Designing an antibody Fv against Psb28

Psb28 is a small protein that helps assemble photosystem II. The site considered here lies mostly along a helix near its C-terminus, together with the loop that follows and a neighboring strand.

Target sequence: MGAMAEIQFIRGINEEVVPDVRLTRARDGSSGQAMFYFDNPKIVQEGNLEVTGMYMVDEEGEIVTRDVNAKFINGQPVAIEATYTMRSPQEWDRFIRFMDRYAASHGLGFQKSENS

Starting design: VH: DVQLQESGPSLVKPSQTLSLTCSVTGDSSTSGYWSWIRKFPGNRLEYMGFVYNNGITNYNPSLKSRISITRDTSKNQYYLDLNSVTTEDTATYYCANQYFDYWGQGTLVTVSA VL: DIVLTQSPATLSVTPGNSVSLSCRASQSVYSSLHWYQQKSHESPRLLIKYASQSVSGIPSRFSGSGSGTDFTLSINSVETEDFGMYFCQQRNFLSATFGGGTKLEIK

Every structure here is a model, and each verdict on binding comes from computation rather than experiment. Residues are numbered sequentially along each chain. Antibody residues carry VH or VL, and all others belong to the target.

In the starting design, VL Tyr30 and VL Ser31 meet the beginning of the helix, VL Phe93 and VL Leu94 lie against a hydrophobic patch around Leu23, and VH Tyr52 covers the helix's far end.

The first variant combines VH Y33R, VH Y99L and VL Y30F. VH Tyr33 has no stable contact, VH Tyr99 grazes Arg101, and VL Tyr30 rests on Pro89 and Trp92. The result is a large predicted gain, and this becomes the current lead. The Fv shifts, VH Leu99 settles on Ala104, and VL Phe30 adds Arg25 to its neighbors, while VH Arg33 finds no steady partner. Better nonpolar packing may be responsible, but the credit cannot be divided among the three mutations.

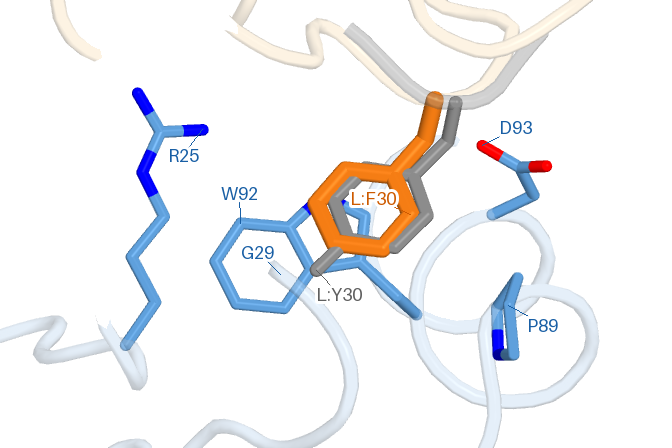
VL Y30F near Arg25, Pro89, Trp92 and Asp93, with the old side chain gray, the new one orange and target residues blue. These views use one predicted model apiece and draw its polar contacts as dashes; a bond that most other predictions lack is treated as absent in the text.

VL N92D puts a charge on an asparagine that lies against Ile96. It is predicted to be very damaging. The aspartate forms a salt bridge with Arg25 and touches Leu23, but the Fv moves and VH loses contacts with Ala104, Leu108 and Gln111. The ion pair probably cannot repay both those losses and the cost of placing a charge beside hydrophobic residues.

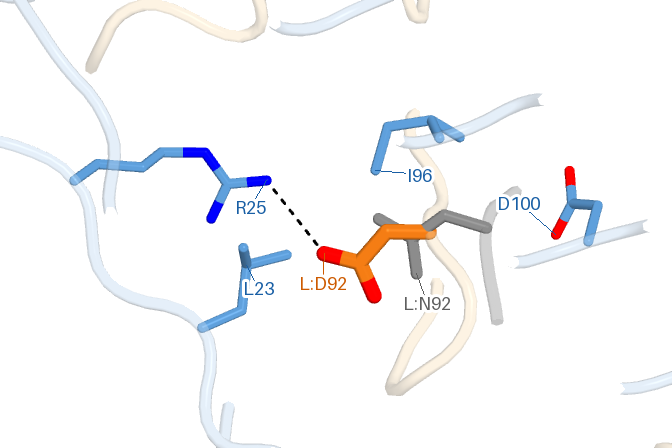
VL N92D with Leu23, Arg25, Ile96 and Asp100.

VH Q98A trims a glutamine that contacts Ala103 and Ala104 and hydrogen bonds to the backbone of Ala104. The mutation is predicted to boost binding and is carried forward. VH Ala98 still touches Ala104, while VH Arg33 gains a salt bridge to Asp100 and VL Ser31 a hydrogen bond to Arg97. A smaller side chain seems to let the surrounding loops sit better on the helix.

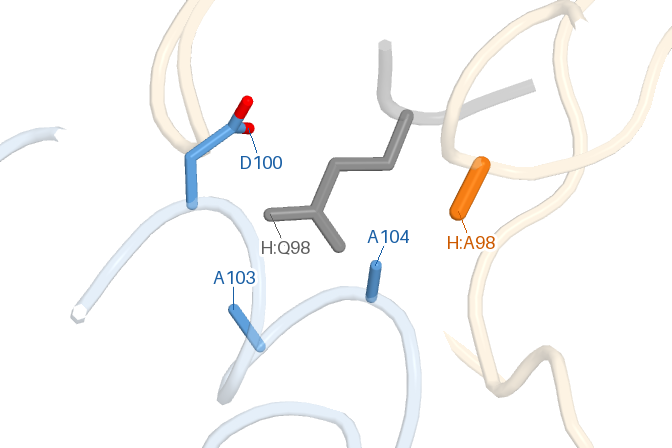
VH Q98A beside Asp100, Ala103 and Ala104.

VH A98F replaces that alanine, resting on Ala104, with an aromatic ring. A large predicted loss follows. The Fv is displaced, the ring lands on Tyr37 and Asp39, and both the salt bridge to Asp100 and the backbone bond between VH Gly32 and Ala104 disappear. There is apparently too little room for a ring against the helix.

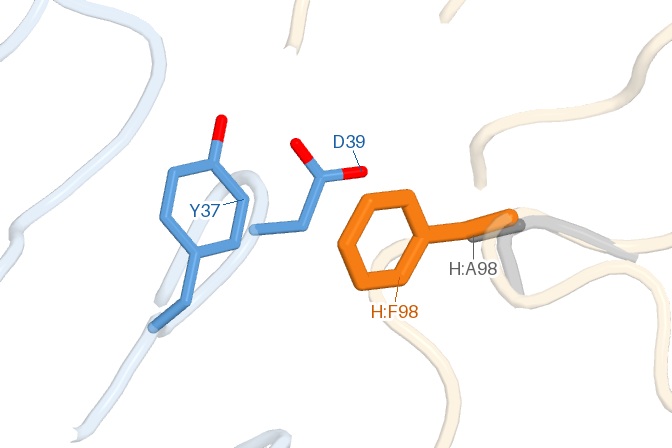
VH A98F with Tyr37 and Asp39, the old binder overlaid on the new pose.

VL S32F enlarges a serine that only brushes Asp93 and Ile96. This is predicted to diminish binding sharply, and the model finds no reliable placement for the Fv. With no contacts to inspect, crowding against the helix is only a guess.

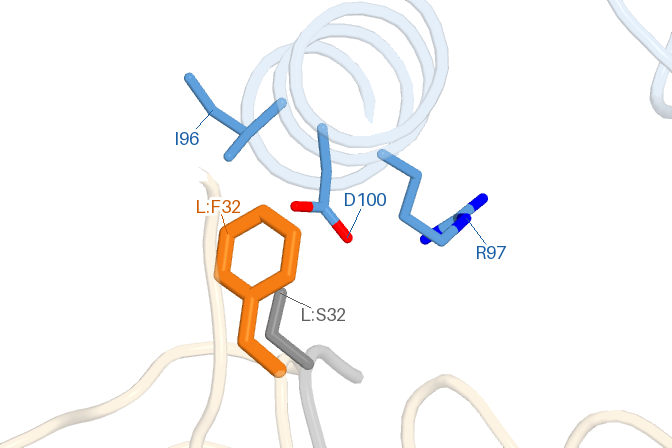
VL S32F near Ile96, Arg97 and Asp100.

VH G32A adds a methyl group to a glycine whose backbone hydrogen bonds to that of Ala104. The change is predicted to be advantageous and joins the current lead. The bond survives, and the alanine now also touches His106. It likely fills a small gap at the end of the helix, and may stiffen its own loop.

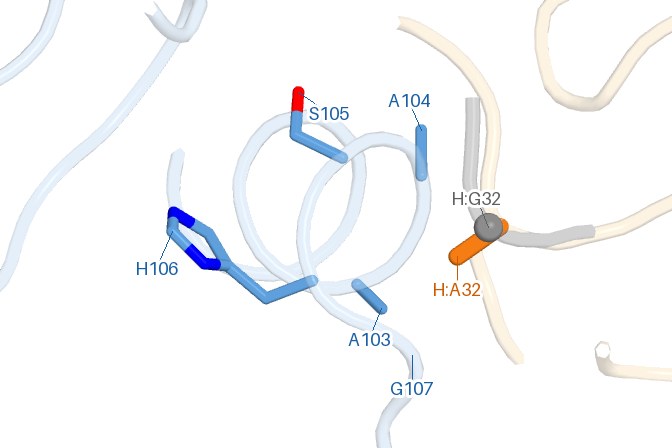
VH G32A alongside the stretch from Ala103 to Gly107.

VH L99Y restores the starting tyrosine in place of a leucine that sits against Met4 and Ala104. The predicted loss is large. The Fv shifts, the tyrosine lies on Asp20 and Tyr37, and VL Phe93 and VL Leu94 both let go of Phe110. Leucine appears to fit this spot better, which suggests it contributed to the first variant's gain.

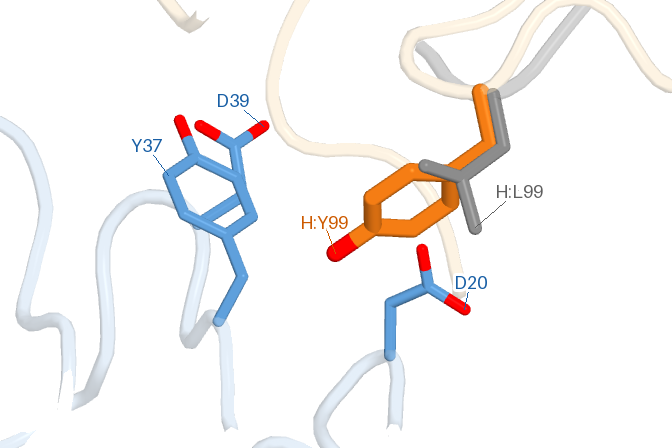
VH L99Y with Asp20, Tyr37 and Asp39, the old binder overlaid on the new pose.

VH L99K swaps the same leucine, on Met4 and Ala104, for a charged residue. Binding is predicted to diminish. The Fv adopts a different pose, in which the lysine forms a salt bridge with Asp20. That pairing seems a poor trade for the nonpolar contacts of leucine.

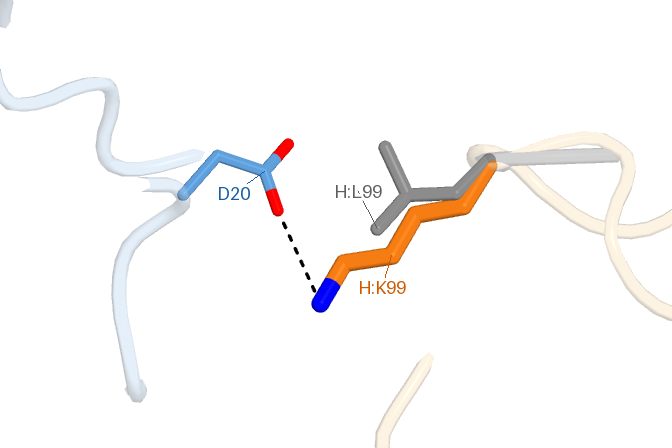
VH L99K with Asp20, the old binder overlaid on the new pose.

VL F30V shrinks the residue that lies across Arg25, Trp92 and Asp93. It is predicted to be strongly damaging. Valine makes no lasting contact, and as the Fv moves, interactions with Arg97, Asp100 and His106 go too. This surface probably needs the reach and flat face that either phenylalanine or tyrosine provides.

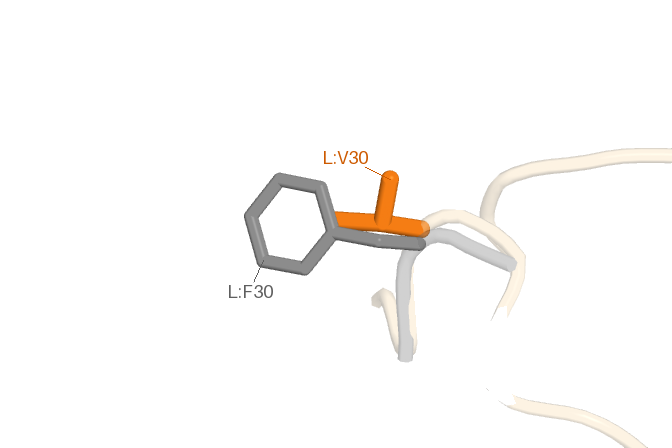
VL F30V, the old binder overlaid on the new pose, with no target residue close enough to draw.

Another variant combines VH A32G, VH Y52H, VH L99F and VL F93L. In the current lead, VH Ala32 meets Ala104 and His106, VH Tyr52 covers Ala103 and Gly107, and VH Leu99 touches Met4 and Ala104. VL Phe93 nestles among Leu23, Ile96, Met99, Ala103 and Phe110, and its backbone bonds to Asp100. Together the mutations bring a large predicted loss. VH His52 gains hydrogen bonds to the target backbone and VH Phe99 reaches Asp100 and Arg101, but VH Gly32 gives up His106, and VL Leu93 loses Leu23, Ala103 and the bond to Asp100. Poorer filling of the hydrophobic patch is a plausible cause, though no single mutation can be blamed.

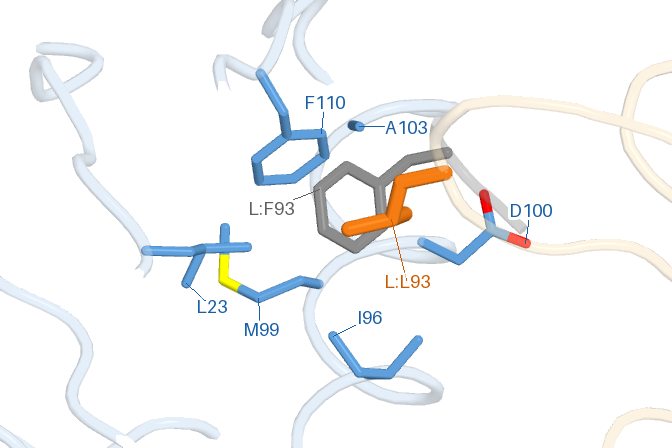
VL F93L among Leu23, Ile96, Met99, Asp100, Ala103 and Phe110.

VL K49R changes a framework lysine that forms a salt bridge with Glu59. It is predicted to be tolerated, with essentially no change, so the current lead keeps lysine. Arginine preserves the bridge but also comes near the like-charged Arg101, which may cancel any benefit.

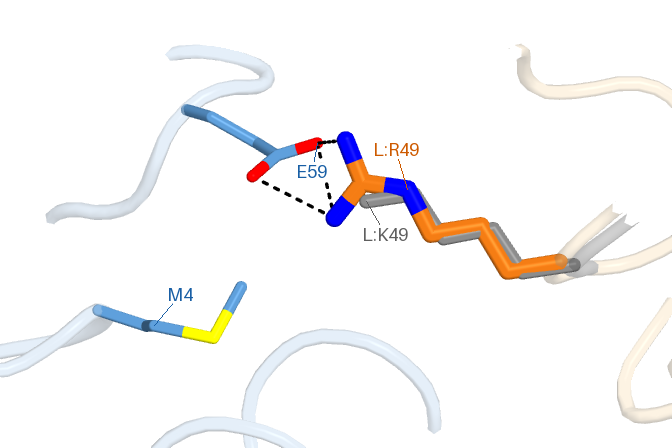
VL K49R with Met4 and Glu59.

VH T30S, VH Y52A, VH N54T and VH I56G arrive together. VH Tyr52 lies on Ala103 and Gly107, while the other three do little: VH Thr30 skims Ala104 and Ser105, VH Asn54 has no steady partner, and VH Ile56 grazes Gly109. The set yields a predicted gain and becomes the current lead. The Fv shifts, VH Ala52 and VH Thr54 both touch Gly107, and the threonine hydrogen bonds to its backbone. VH Ser30 and VH Gly56 make only glancing contacts. VH Arg33 trades its salt bridge for contact with Ala103 and a hydrogen bond to the backbone of Leu108. Removing bulk may let VH approach the exposed backbone of this loop, though the mutations' separate effects are unknown.

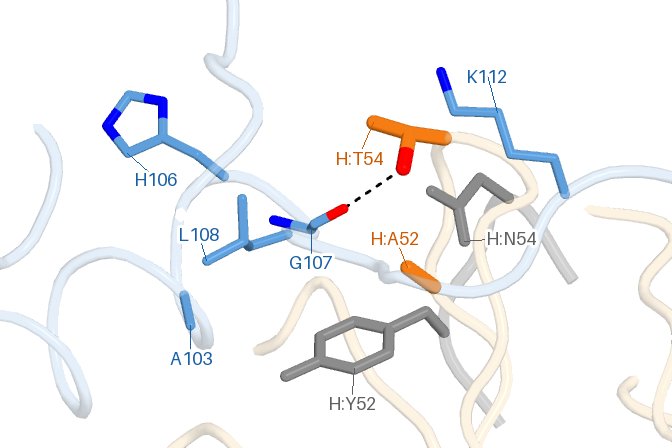
VH Y52A and VH N54T near Ala103, His106, Gly107 and Leu108.

VH G56T adds a side chain where glycine passes lightly by Gly109 and Gln111. The outcome is a predicted loss. Threonine makes no stable contact, and the hydrogen bonds from VH Arg33 and VH Thr54 to the target loop break, although VL regains some contacts. Glycine may permit the loop shape that those bonds require.

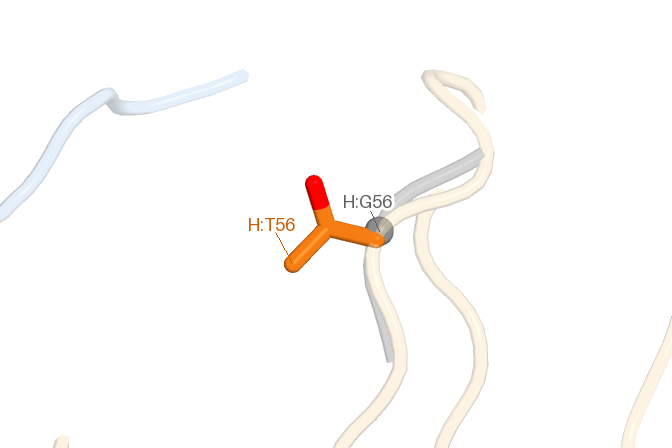
VH G56T, the old binder overlaid on the new pose, with no target residue near enough to show.

The next variant carries VH R33L, VH N58S, VH A98L and VL F93D. VH Arg33 engages Ala103 and Leu108, VH Asn58 touches Phe110, and VH Ala98 touches Ala104. VL Phe93 sits among Val21, Leu23, Ile96, Met99 and Leu108. The combination is predicted to be highly damaging, and no credible complex emerges. A charge in the hydrophobic patch is an obvious suspect, but the other changes could matter as well.

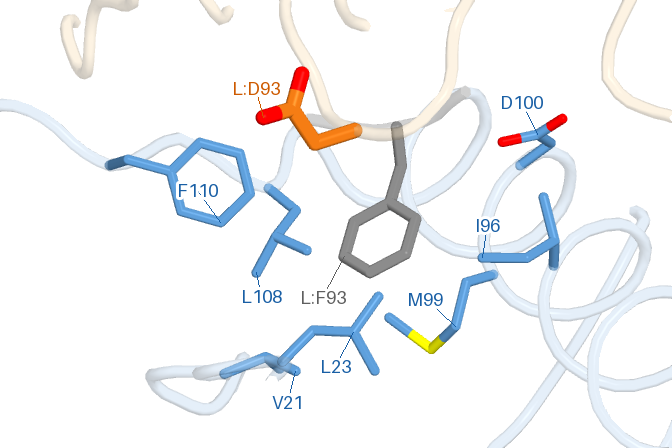
VL F93D amid Val21, Leu23, Ile96, Met99 and Leu108, the variant overlaid on the earlier pose.

VH R33K, VH G56S and VH Y59E alter the arginine that bonds to Leu108, the glycine near Gly109, and a tyrosine that brushes Gln111. Binding is predicted to diminish greatly. VH Lys33 and VH Ser56 only graze the target, VH Glu59 has no steady partner, and VL loses some packing on Pro89 and Leu23. Lysine keeps the charge but not the bond to Leu108, so arginine's geometry may matter, although this variant does not isolate it.

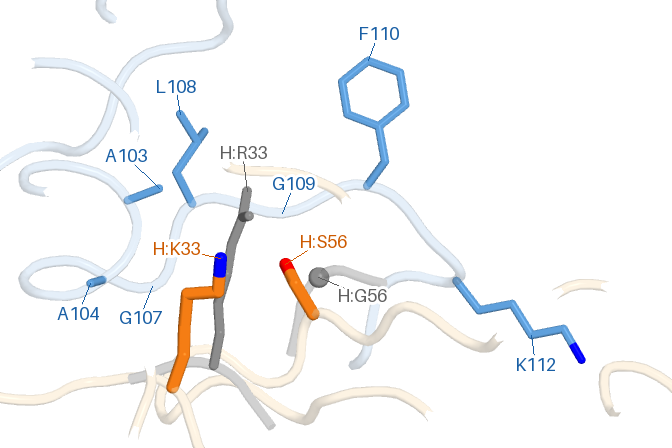
VH R33K and VH G56S beside Ala103, Ala104 and the loop from Gly107 to Phe110.

VH L99I exchanges the leucine now touching Met4, Asp100 and Ala104 for its isomer. The predicted loss is large, with no dependable pose. No contacts are available to explain it, but branching closer to the backbone may spoil the fit.

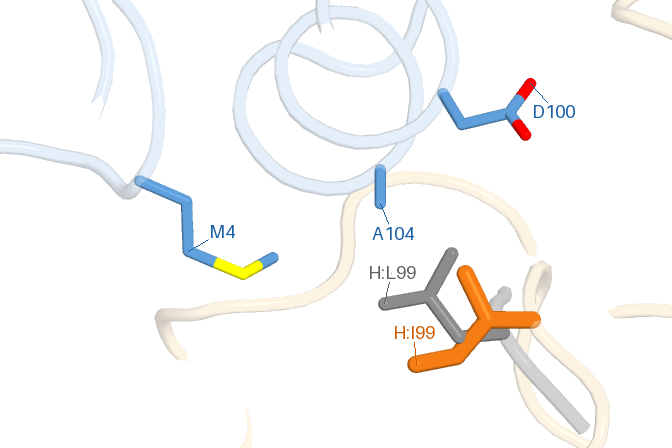
VH L99I with Met4, Asp100 and Ala104, the variant overlaid on the earlier pose.

VL S28A, VL Y50I and VL F93M come as a group. VL Ser28 skims Arg25, VL Tyr50 lies on Arg97 and hydrogen bonds to Asp100, and VL Phe93 fills the hydrophobic patch. The variant is predicted to be severely damaging, and the Fv cannot be placed with confidence. Losing two aromatic rings is a likely reason, though their roles cannot be separated.

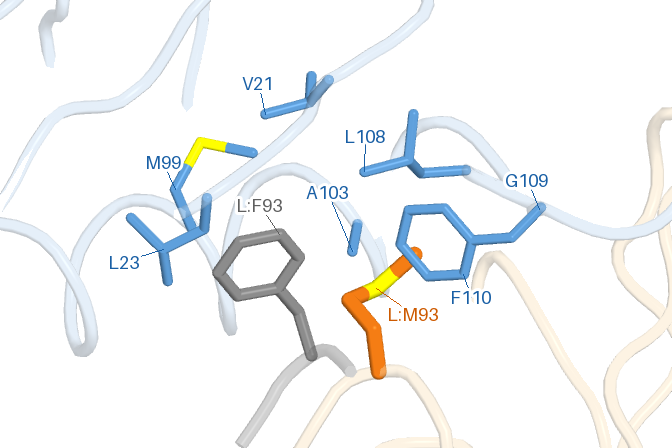
VL F93M near Val21, Leu23, Met99, Leu108 and Phe110, the variant overlaid on the earlier pose.

The best design overall carries VH T30S, G32A, Y33R, Y52A, N54T, I56G, Q98A and Y99L, plus VL Y30F. It shows a large predicted gain over the start, and its interface is modelled with confidence.

Final design: VH: DVQLQESGPSLVKPSQTLSLTCSVTGDSSSSARWSWIRKFPGNRLEYMGFVANTGGTNYNPSLKSRISITRDTSKNQYYLDLNSVTTEDTATYYCANALFDYWGQGTLVTVSA VL: DIVLTQSPATLSVTPGNSVSLSCRASQSVFSSLHWYQQKSHESPRLLIKYASQSVSGIPSRFSGSGSGTDFTLSINSVETEDFGMYFCQQRNFLSATFGGGTKLEIK

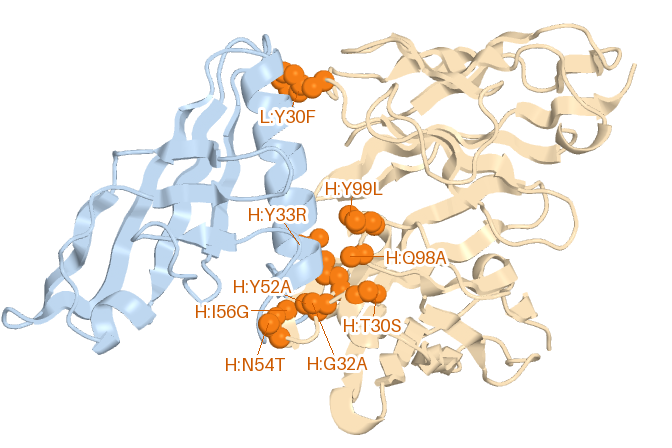
The final complex, with the target pale blue, the binder pale orange and side chains that differ from the start as orange spheres.

For this target, the predictions favor aromatic and nonpolar side chains from VL. VL Phe30 covers Arg25, Pro89 and Trp92, while VL Phe93 and VL Leu94 occupy the patch formed by Val21, Leu23, Ile96, Met99, Leu108 and Phe110. Every variant that replaces VL Phe93 brings a predicted loss, though it is never changed alone. Polar partners serve the helix's acidic residues, with VL Ser31 at Asp93, and VL Tyr50 and VL Arg91 at Asp100.

From VH, the predictions favor a close fit around Ala104, with alanine at positions 32 and 98 and leucine at 99. The loop beyond the helix offers backbone hydrogen bonds to VH Arg33, VH Thr54 and VH Thr57, in a design that keeps VH Ala52 and VH Gly56 small. They argue against large rings at VH 98 or VL 32, a short side chain at VL 30, and tyrosine or isoleucine at VH 99. They also disfavor a negative charge at VL 92 or a positive one at VH 99, even when it forms a salt bridge.